The starting design is a nanobody modelled against a putative pre-16S rRNA nuclease from an unclassified member of candidate division Zixibacteria. Both the structures and the verdicts on binding are computed, not measured.

Target: MAEKVYLGIDYGERRIGLAKSDPTGLIASAYKTIAVKSLNAALREIAEDIAKWQVAGVVVGYPVAEDGGNFGERCLMVDDFIQRLRKYYQGPVYKIDERFSSAEAEQTLHLFHKKIRQDKGRVDRIAAAIILQRFLDERKDK

Starting nanobody: DVQLQESGGGLVQAGGSLRLSCAASGSIDDFFMLGWWRQAPGKEREFVARILAGTDIKLADSVKGRFTISIDSAENTLALQMNRLKPEDTAVYYCFAVDESVYWGQGTQVTVSS

Here is the predicted structure of the unmutated complex.
């Protein structure tokens, strides 16, 4: 049984949220949050996790407008992050529409639990898990 | 640890309805994803429905238009309303909840007779 783990990433300048799938590649769970002191240090930590879990694909949230339109400076930052990640990781990278962006995930989580809302790091890794779950759902449908 | 318990299963005639509930030992609002899978005898488990981030609902194609998934925060339960049941819906139904881990219930049997 060939089982593959996917890594979900919610990239931010101050914090990077990580999620990973179960070995069957069907269910995403929140994993951890990296506090960004330098991008190179964060990239090394992500590279260590890719090796640790033998990650088969990396899934990154990408800020696309609801109708597929405008790309601001955030798209450029995500593209730069992906390009830098390529120094450590040569496997597939998937960009996923941020219908549940980090800001939307935070607002949704405020509705459900005050404790989660006060933990910014957890909000980031839950956002990554939402992004990853949407990717997994689309793969299953196709 | 988190414990999930399904209820509401049983025997029903084809065309009938059942409502499954899943109770959590902790707050159900602590999970970013909640849902249902099922497993019929001799078959692999099958996705049924999930709610992601409280509002993003996905249903399996085989149950669209017939099943509805919802959260009742006041009762701290996840529900699956199953209408127009078919013999093919016969299975053990498992609820699941996700945070940093995946939690599963023990399952409840649904049997649909023709």
């Amino acid at each position: 049984m060939a089982e593959k783990v996917y890594l979900g990433i919610d990239y931010g300048e101050r914090r990077i949220g990580l999620a990973k799938s179960d070995p069957t590649g069907l269910i995403a769970s929140a994993y951890k949050t990296i506090a960004v002191k330098s991008l190179n240090a964060a990239l090394r930590e992500i590279a260590e996790d890719i090796a640790k879990w033998q990650v088969a694909g990396v899934v990154v949230g990408y800020p696309v407008a609801e109708d597929g339109g405008n790309f601001g400076e955030r798209c450029l930052m995500v593209d730069d992050f992906i390009q830098r990640l390529r120094k450590y990781y040569q496997g597939p990278v998937y960009k996923i529409d941020e219908r549940f962006s980090s800001a939307e995930a935070e607002q949704t989580l405020h509705l459900f639990h005050k404790k989660i809302r006060q933990d910014k790091g957890r909000v980031d890794r839950i956002a990554a898990a939402i992004i990853l779950q949407r990717f997994l759902d689309e793969r299953k449908d196709k | 640890d988190v414990q999930l318990q399904e209820s509401g299963g049983g025997l029903v005639q084809a065309g009938g309805s059942l409502r499954l509930s899943c109770a959590a030992s902790g707050s159900i609002d602590d999970f970013f994803m909640l849902g249902w899978w099922r497993q019929a005898p001799g078959k692999e488990r099958e996705f049924v429905a999930r709610i992601l981030a409280g509002t993003d609902i996905k249903l399996a194609d085989s149950v669209k238009g017939r099943f509805t998934i919802s959260i009742d925060s006041a009762e701290n339960t996840l529900a699956l309303q199953m209408n127009r049941l078919k013999p093919e819906d016969t299975a053990v139904y498992y609820c699941f909840a996700v945070d940093e881990s995946v939690y599963w219930g023990q399952g409840t049997q649904v049997t649909v007779s023709s």

Numbering is sequential along each chain, not an antibody scheme. In CDR1, Phe32 rests on the target's Ser29, Ile126 and Ala129. CDR2 lies along a target helix, where Arg50 and Lys58 pair with the target's Asp137 and Asp141. In CDR3, Asp99 hydrogen-bonds backbone to backbone with target Ala30, and Glu100 forms salt bridges with target Arg122 and Arg125. Framework Trp37 and Trp104 cover the target's Leu26 and Ile27.

## Positions 30 and 32

The mutant Asp30→Thr, Phe32→Leu is strongly disfavored by the calculation. Residue 30 moves from target His113 to Ile116, and leucine meets only target Ile130, giving up the ring's three contacts. Poorer filling of that largely nonpolar surface is a plausible cause, though either mutation could contribute.

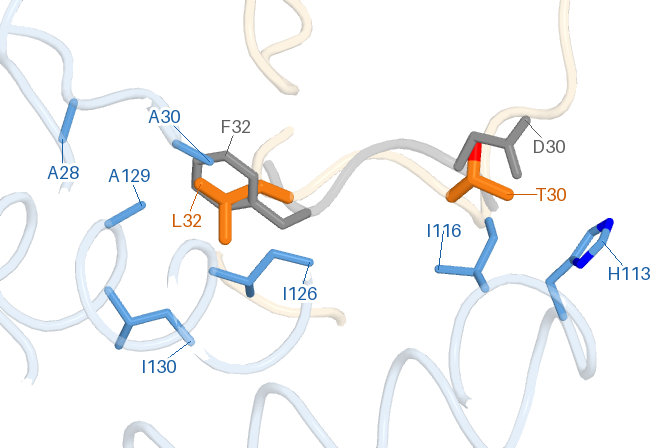
Phe32→Leu and Asp30→Thr near target His113, Ile126 and Ile130, with old side chains gray, new ones orange and target residues blue. Dashes in these pictures mark polar contacts in a single prediction; some don't hold up in repeat predictions, and the text doesn't count them.

## Position 99

Asp99→Phe is strongly disfavored. The backbone hydrogen bond survives and the ring packs against target Arg122 and Ile126, but neighboring Glu100 loses its salt bridge to that arginine. Added packing apparently cannot replace negative charge beside this basic patch.

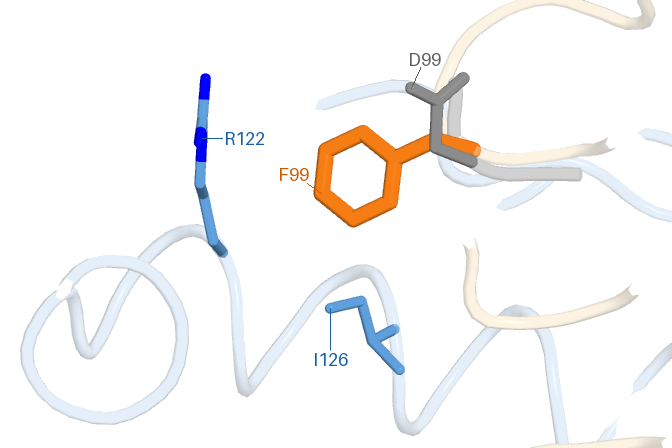
Asp99→Phe with target Arg122 and Ile126.

## Positions 55 and 98

The calculation disfavors Thr55→Pro with Val98→Thr. Proline only grazes target Thr108, while residue 98 shifts from target Ser29 to Ile27. Leu52 loses target Ile130 and Glu100 loses target Arg122, suggesting a disturbance across both loops.

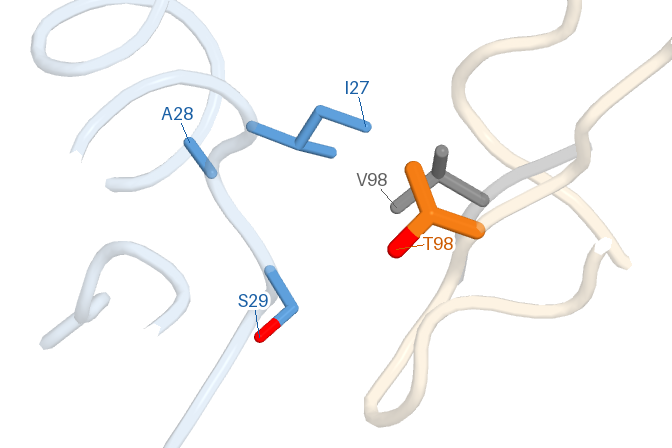
Val98→Thr beside target Ile27, Ala28 and Ser29.

## Position 98

Val98→Ile is strongly disfavored. Valine sits against target Ser29, whereas the isoleucine mutant cannot be placed reliably. The site may lack room for an extra carbon, but there are no dependable contacts to confirm this.

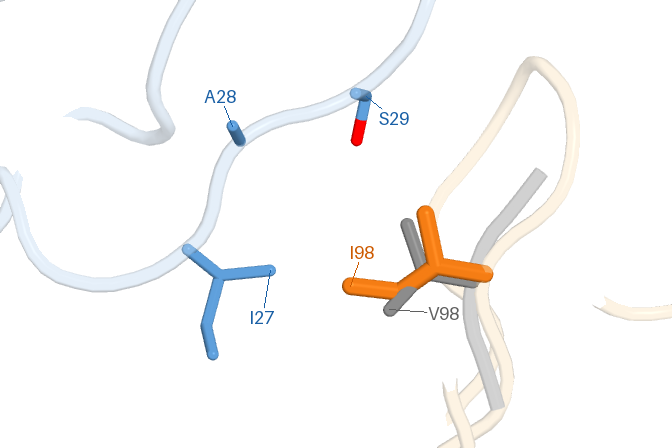
Val98→Ile beside target Ile27, Ala28 and Ser29.

## Positions 29 and 54

Asp29→Leu with Gly54→Tyr is favored by the calculation. Leucine trades aspartate's packing on target Phe112 for light contacts with Leu111, Phe112, His113 and Ile116. Tyrosine settles against target Leu111 and Phe112, where glycine hardly reached. The pair probably helps by covering this hydrophobic helix end, and the mutant becomes the parent sequence.

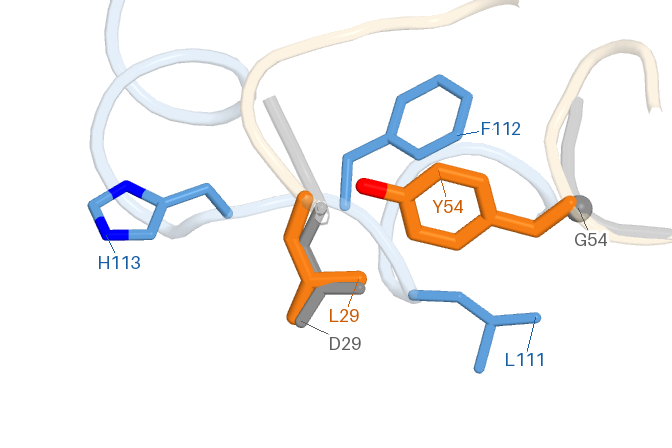
Asp29→Leu and Gly54→Tyr near target Leu111, Phe112 and His113.

## Position 32

Phe32→Tyr is disfavored. The ring keeps target Phe112, Ile126 and Ala129, and the residue gains hydrogen bonds to the backbone of target Ala28 and Ala30. The contacts alone do not explain the decline; burying a hydroxyl may cost more than those bonds return.

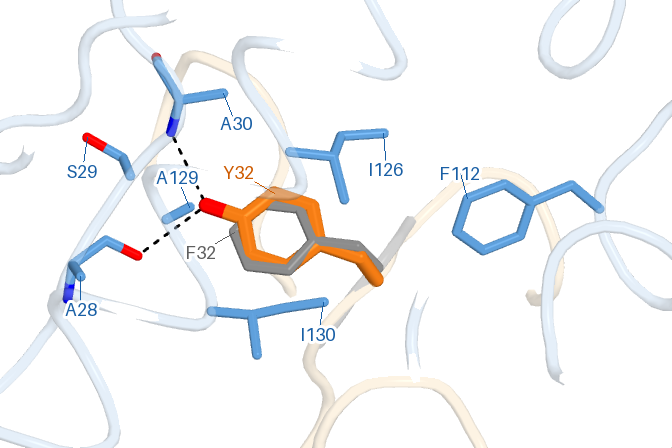
Phe32→Tyr among target Ala28, Ala30, Phe112, Ile126 and Ala129.

## Positions 54 and 101

Tyr54→Val with Ser101→Arg leaves the prediction about level, and the parent sequence stays. Valine gives up target Leu111 and Phe112 and merely brushes Thr108, while arginine finds no lasting partner. Unless the mutations offset each other, a ring at 54 is dispensable here.

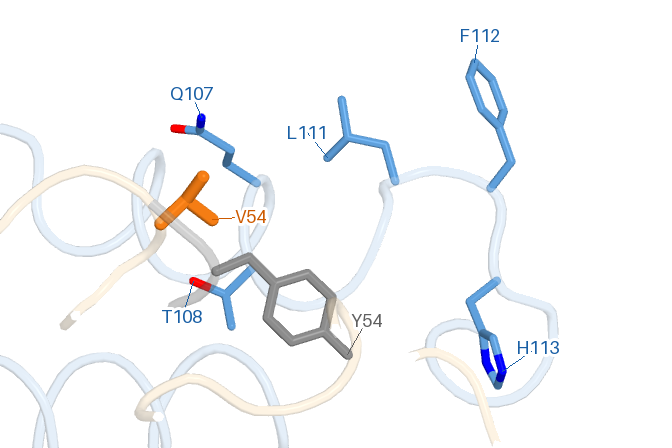
Tyr54→Val near target Thr108, Leu111 and Phe112.

## Position 54

The calculation is essentially indifferent to Tyr54→Phe, so tyrosine stays. Phenylalanine lies on the same target Leu111 and Phe112, implying that the hydroxyl adds little. A salt bridge that the parent sequence makes from Asp99 to target Arg122 disappears without evident penalty.

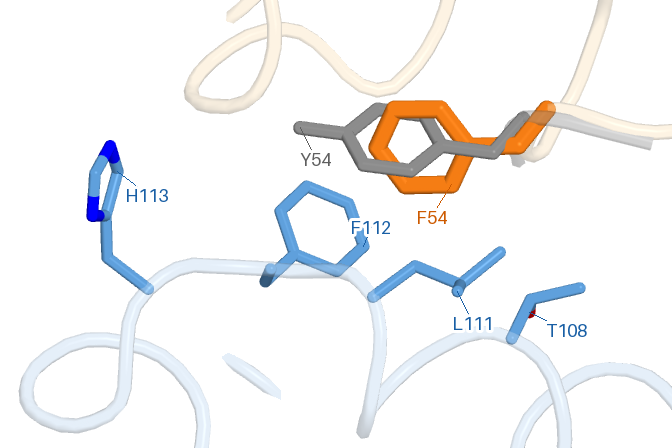
Tyr54→Phe near target Leu111 and Phe112.

## Position 30

Asp30→Asn is neither favored nor disfavored, and is not carried forward. Both side chains skim the target's His113, Ile116 and Arg122, with asparagine also brushing Phe112. At such a loose contact, charge seems to matter little.

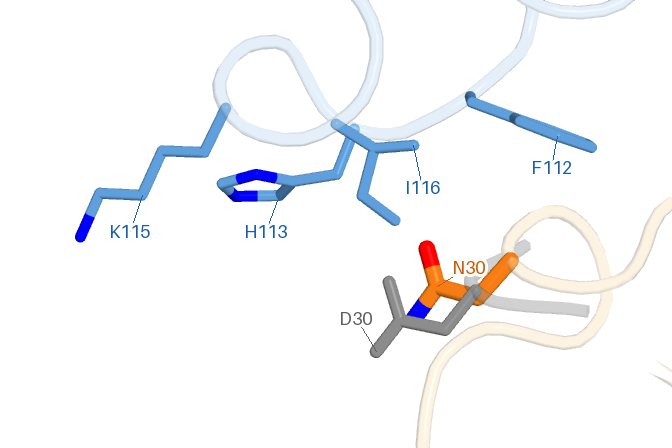
Asp30→Asn near target Phe112, His113 and Ile116.

## Positions 29 and 53

Restoring aspartate through Leu29→Asp, together with Ala53→Gly, is disfavored. Residue 29 no longer reaches target Leu111 or Ile116, and glycine lacks the methyl group that rested on target Ile130. Both remove nonpolar contact, and either could account for the decline.

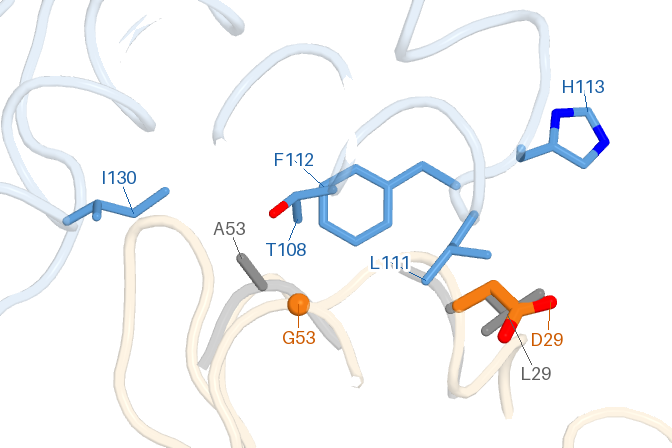
Leu29→Asp and Ala53→Gly with target Leu111, Phe112, His113 and Ile130.

## Positions 54 and 100

Tyr54→Lys with Glu100→Leu is strongly disfavored by the calculation. Lysine still lies against target Leu111 and Phe112. Leucine contacts target Ala30 and Tyr31 but cannot reproduce glutamate's salt bridges to Arg122 and Arg125. Since position 54 has tolerated other changes, the lost ion pairs are the likelier cause.

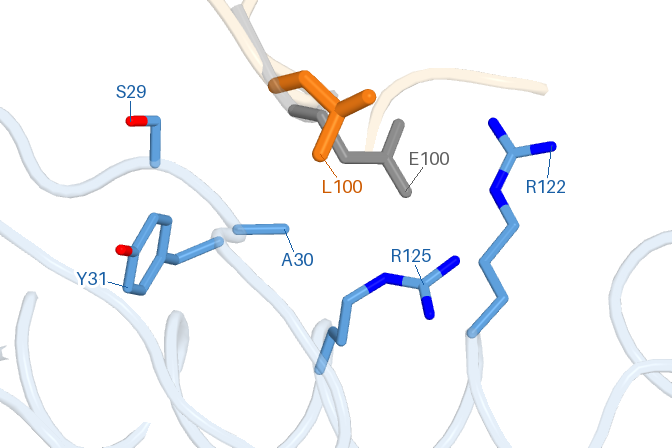
Glu100→Leu with target Ala30, Tyr31, Arg122 and Arg125.

## Positions 29 and 53 again

The calculation strongly disfavors Leu29→Met with Ala53→Arg. Methionine retains only a glancing contact with target His113. Arginine keeps alanine's contact with target Ile130 but brings positive charge close to Arg134, and Glu100 loses target Arg122. Repulsion and thinner packing may both contribute.

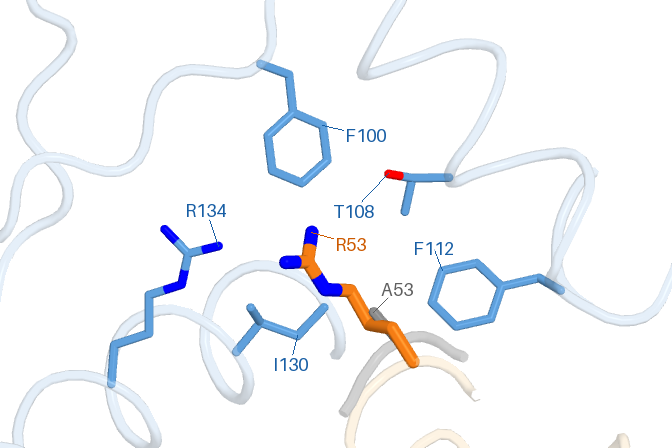
Ala53→Arg near target Ile130 and Arg134.

## Positions 56 and 58

Asp56→Gly with Lys58→His is disfavored. Glycine forfeits a salt bridge to target Arg134. Histidine, shorter than lysine and mostly neutral, loses the packing on target Asp137 and the salt bridge to Asp141. Charge matching along this helix appears useful, although the two losses cannot be separated.

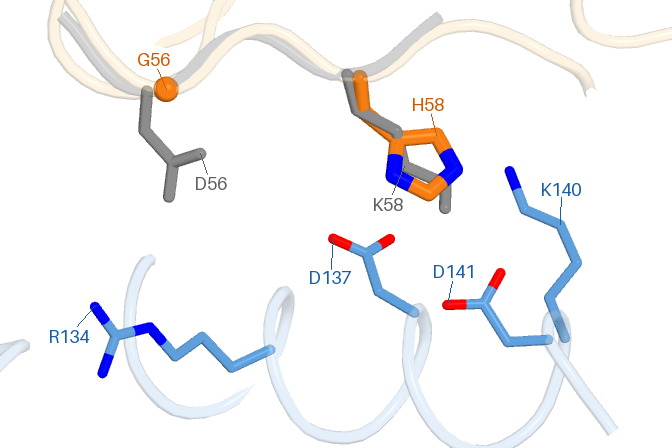
Lys58→His and Asp56→Gly with target Arg134, Asp137 and Asp141.

## Position 29

Leu29→Phe is favored, and this mutant becomes the parent sequence. Where leucine made only light contacts, phenylalanine packs against target Phe112 and forms a backbone hydrogen bond with Lys114. Asp30 gains a backbone hydrogen bond to target His113 and contact with Lys115. Although Phe32 releases target Phe112 and Tyr54 exchanges Leu111 for His113, the aromatic pairing appears to seat CDR1 more closely along this target loop.

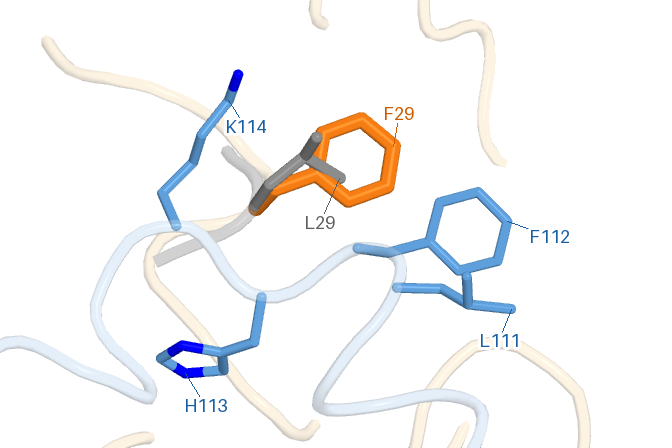
Leu29→Phe with target Phe112, His113 and Lys114.

## Positions 30 and 32 again

Asp30→Gln with Phe32→Ile is strongly disfavored. Glutamine loses the hold on target His113 and Lys115, and isoleucine keeps target Ile126 but not Ala129 or Ile130. The hydrogen bond from Phe29 to target Lys114 also goes, suggesting that the CDR1 contacts depend on one another.

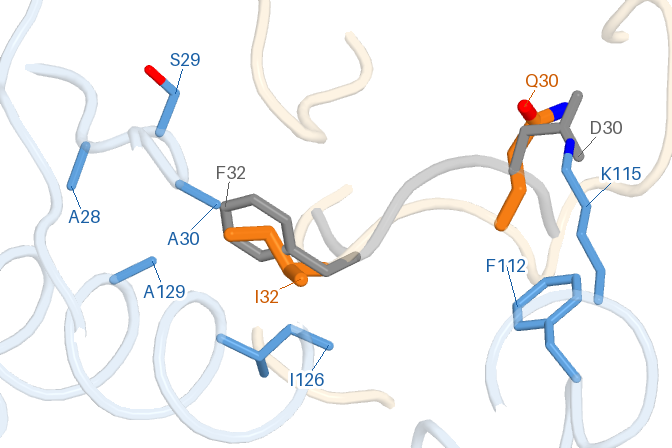
Phe32→Ile and Asp30→Gln near target Lys115, Ile126 and Ala129.

## Positions 29 and 102

The calculation strongly disfavors Phe29→Gln with Val102→Met. Methionine keeps valine's contact with target Ile27. Glutamine hydrogen-bonds to the backbone of target Leu111 and His113 but leaves Phe112 and Lys114, and Asp30 loses its partners. The new polar bonds seem a poor exchange for the ring, though methionine may share responsibility.

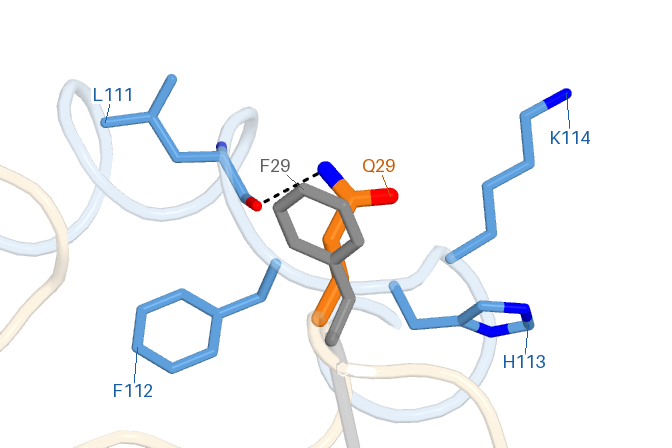
Phe29→Gln with target Leu111, Phe112, His113 and Lys114.

## Positions 32 and 54

Phe32→Leu with Tyr54→Leu is strongly disfavored. Leu32 loses target Ile126, while Leu54 touches only target Leu111 and Phe112, where tyrosine spanned Thr108, Leu109, Phe112 and His113. Phe29 also comes away from target Phe112 and Lys114. The smaller side chains apparently fail to support the surrounding arrangement.

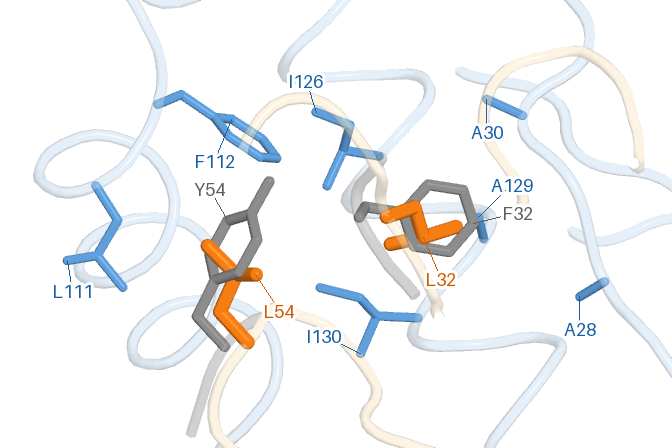
Phe32→Leu and Tyr54→Leu near target Leu111, Phe112, Ile126 and Ile130.

## What the target wants

The best design carries Asp29→Phe and Gly54→Tyr. It is favored over the start, and its interface is predicted with confidence.

Final nanobody: DVQLQESGGGLVQAGGSLRLSCAASGSIFDFFMLGWWRQAPGKEREFVARILAYTDIKLADSVKGRFTISIDSAENTLALQMNRLKPEDTAVYYCFAVDESVYWGQGTQVTVSS

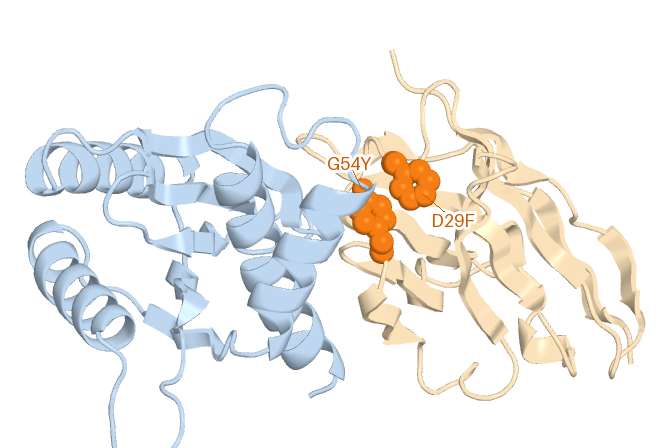
The final complex, with the target pale blue, the nanobody pale orange and side chains that differ from the start as orange spheres.

The predictions favor phenylalanine at binder position 29, against target Phe112, and at 32, against target Ile126, Ala129 and Ile130. Every mutant that replaces Phe32 is disfavored, although only tyrosine is tested alone. Tyr54 covers the helix beside target Phe112, but that position appears more permissive, at least alongside Leu29.

Around these rings, the predictions favor complementary charge: Asp99 and Glu100 facing the target's Arg122 and Arg125, and the native charges of CDR2 along the helix bearing target Arg134, Asp137 and Asp141. Val98 and Ala53 are best kept small and nonpolar, while the contacts of Arg50 and the framework tryptophans remain untested. The changes to avoid are hydrophobic replacements for the CDR3 acids, extra bulk at 98, positive charge beside target Arg134, and polar groups at 29 or 32, even when they add hydrogen bonds.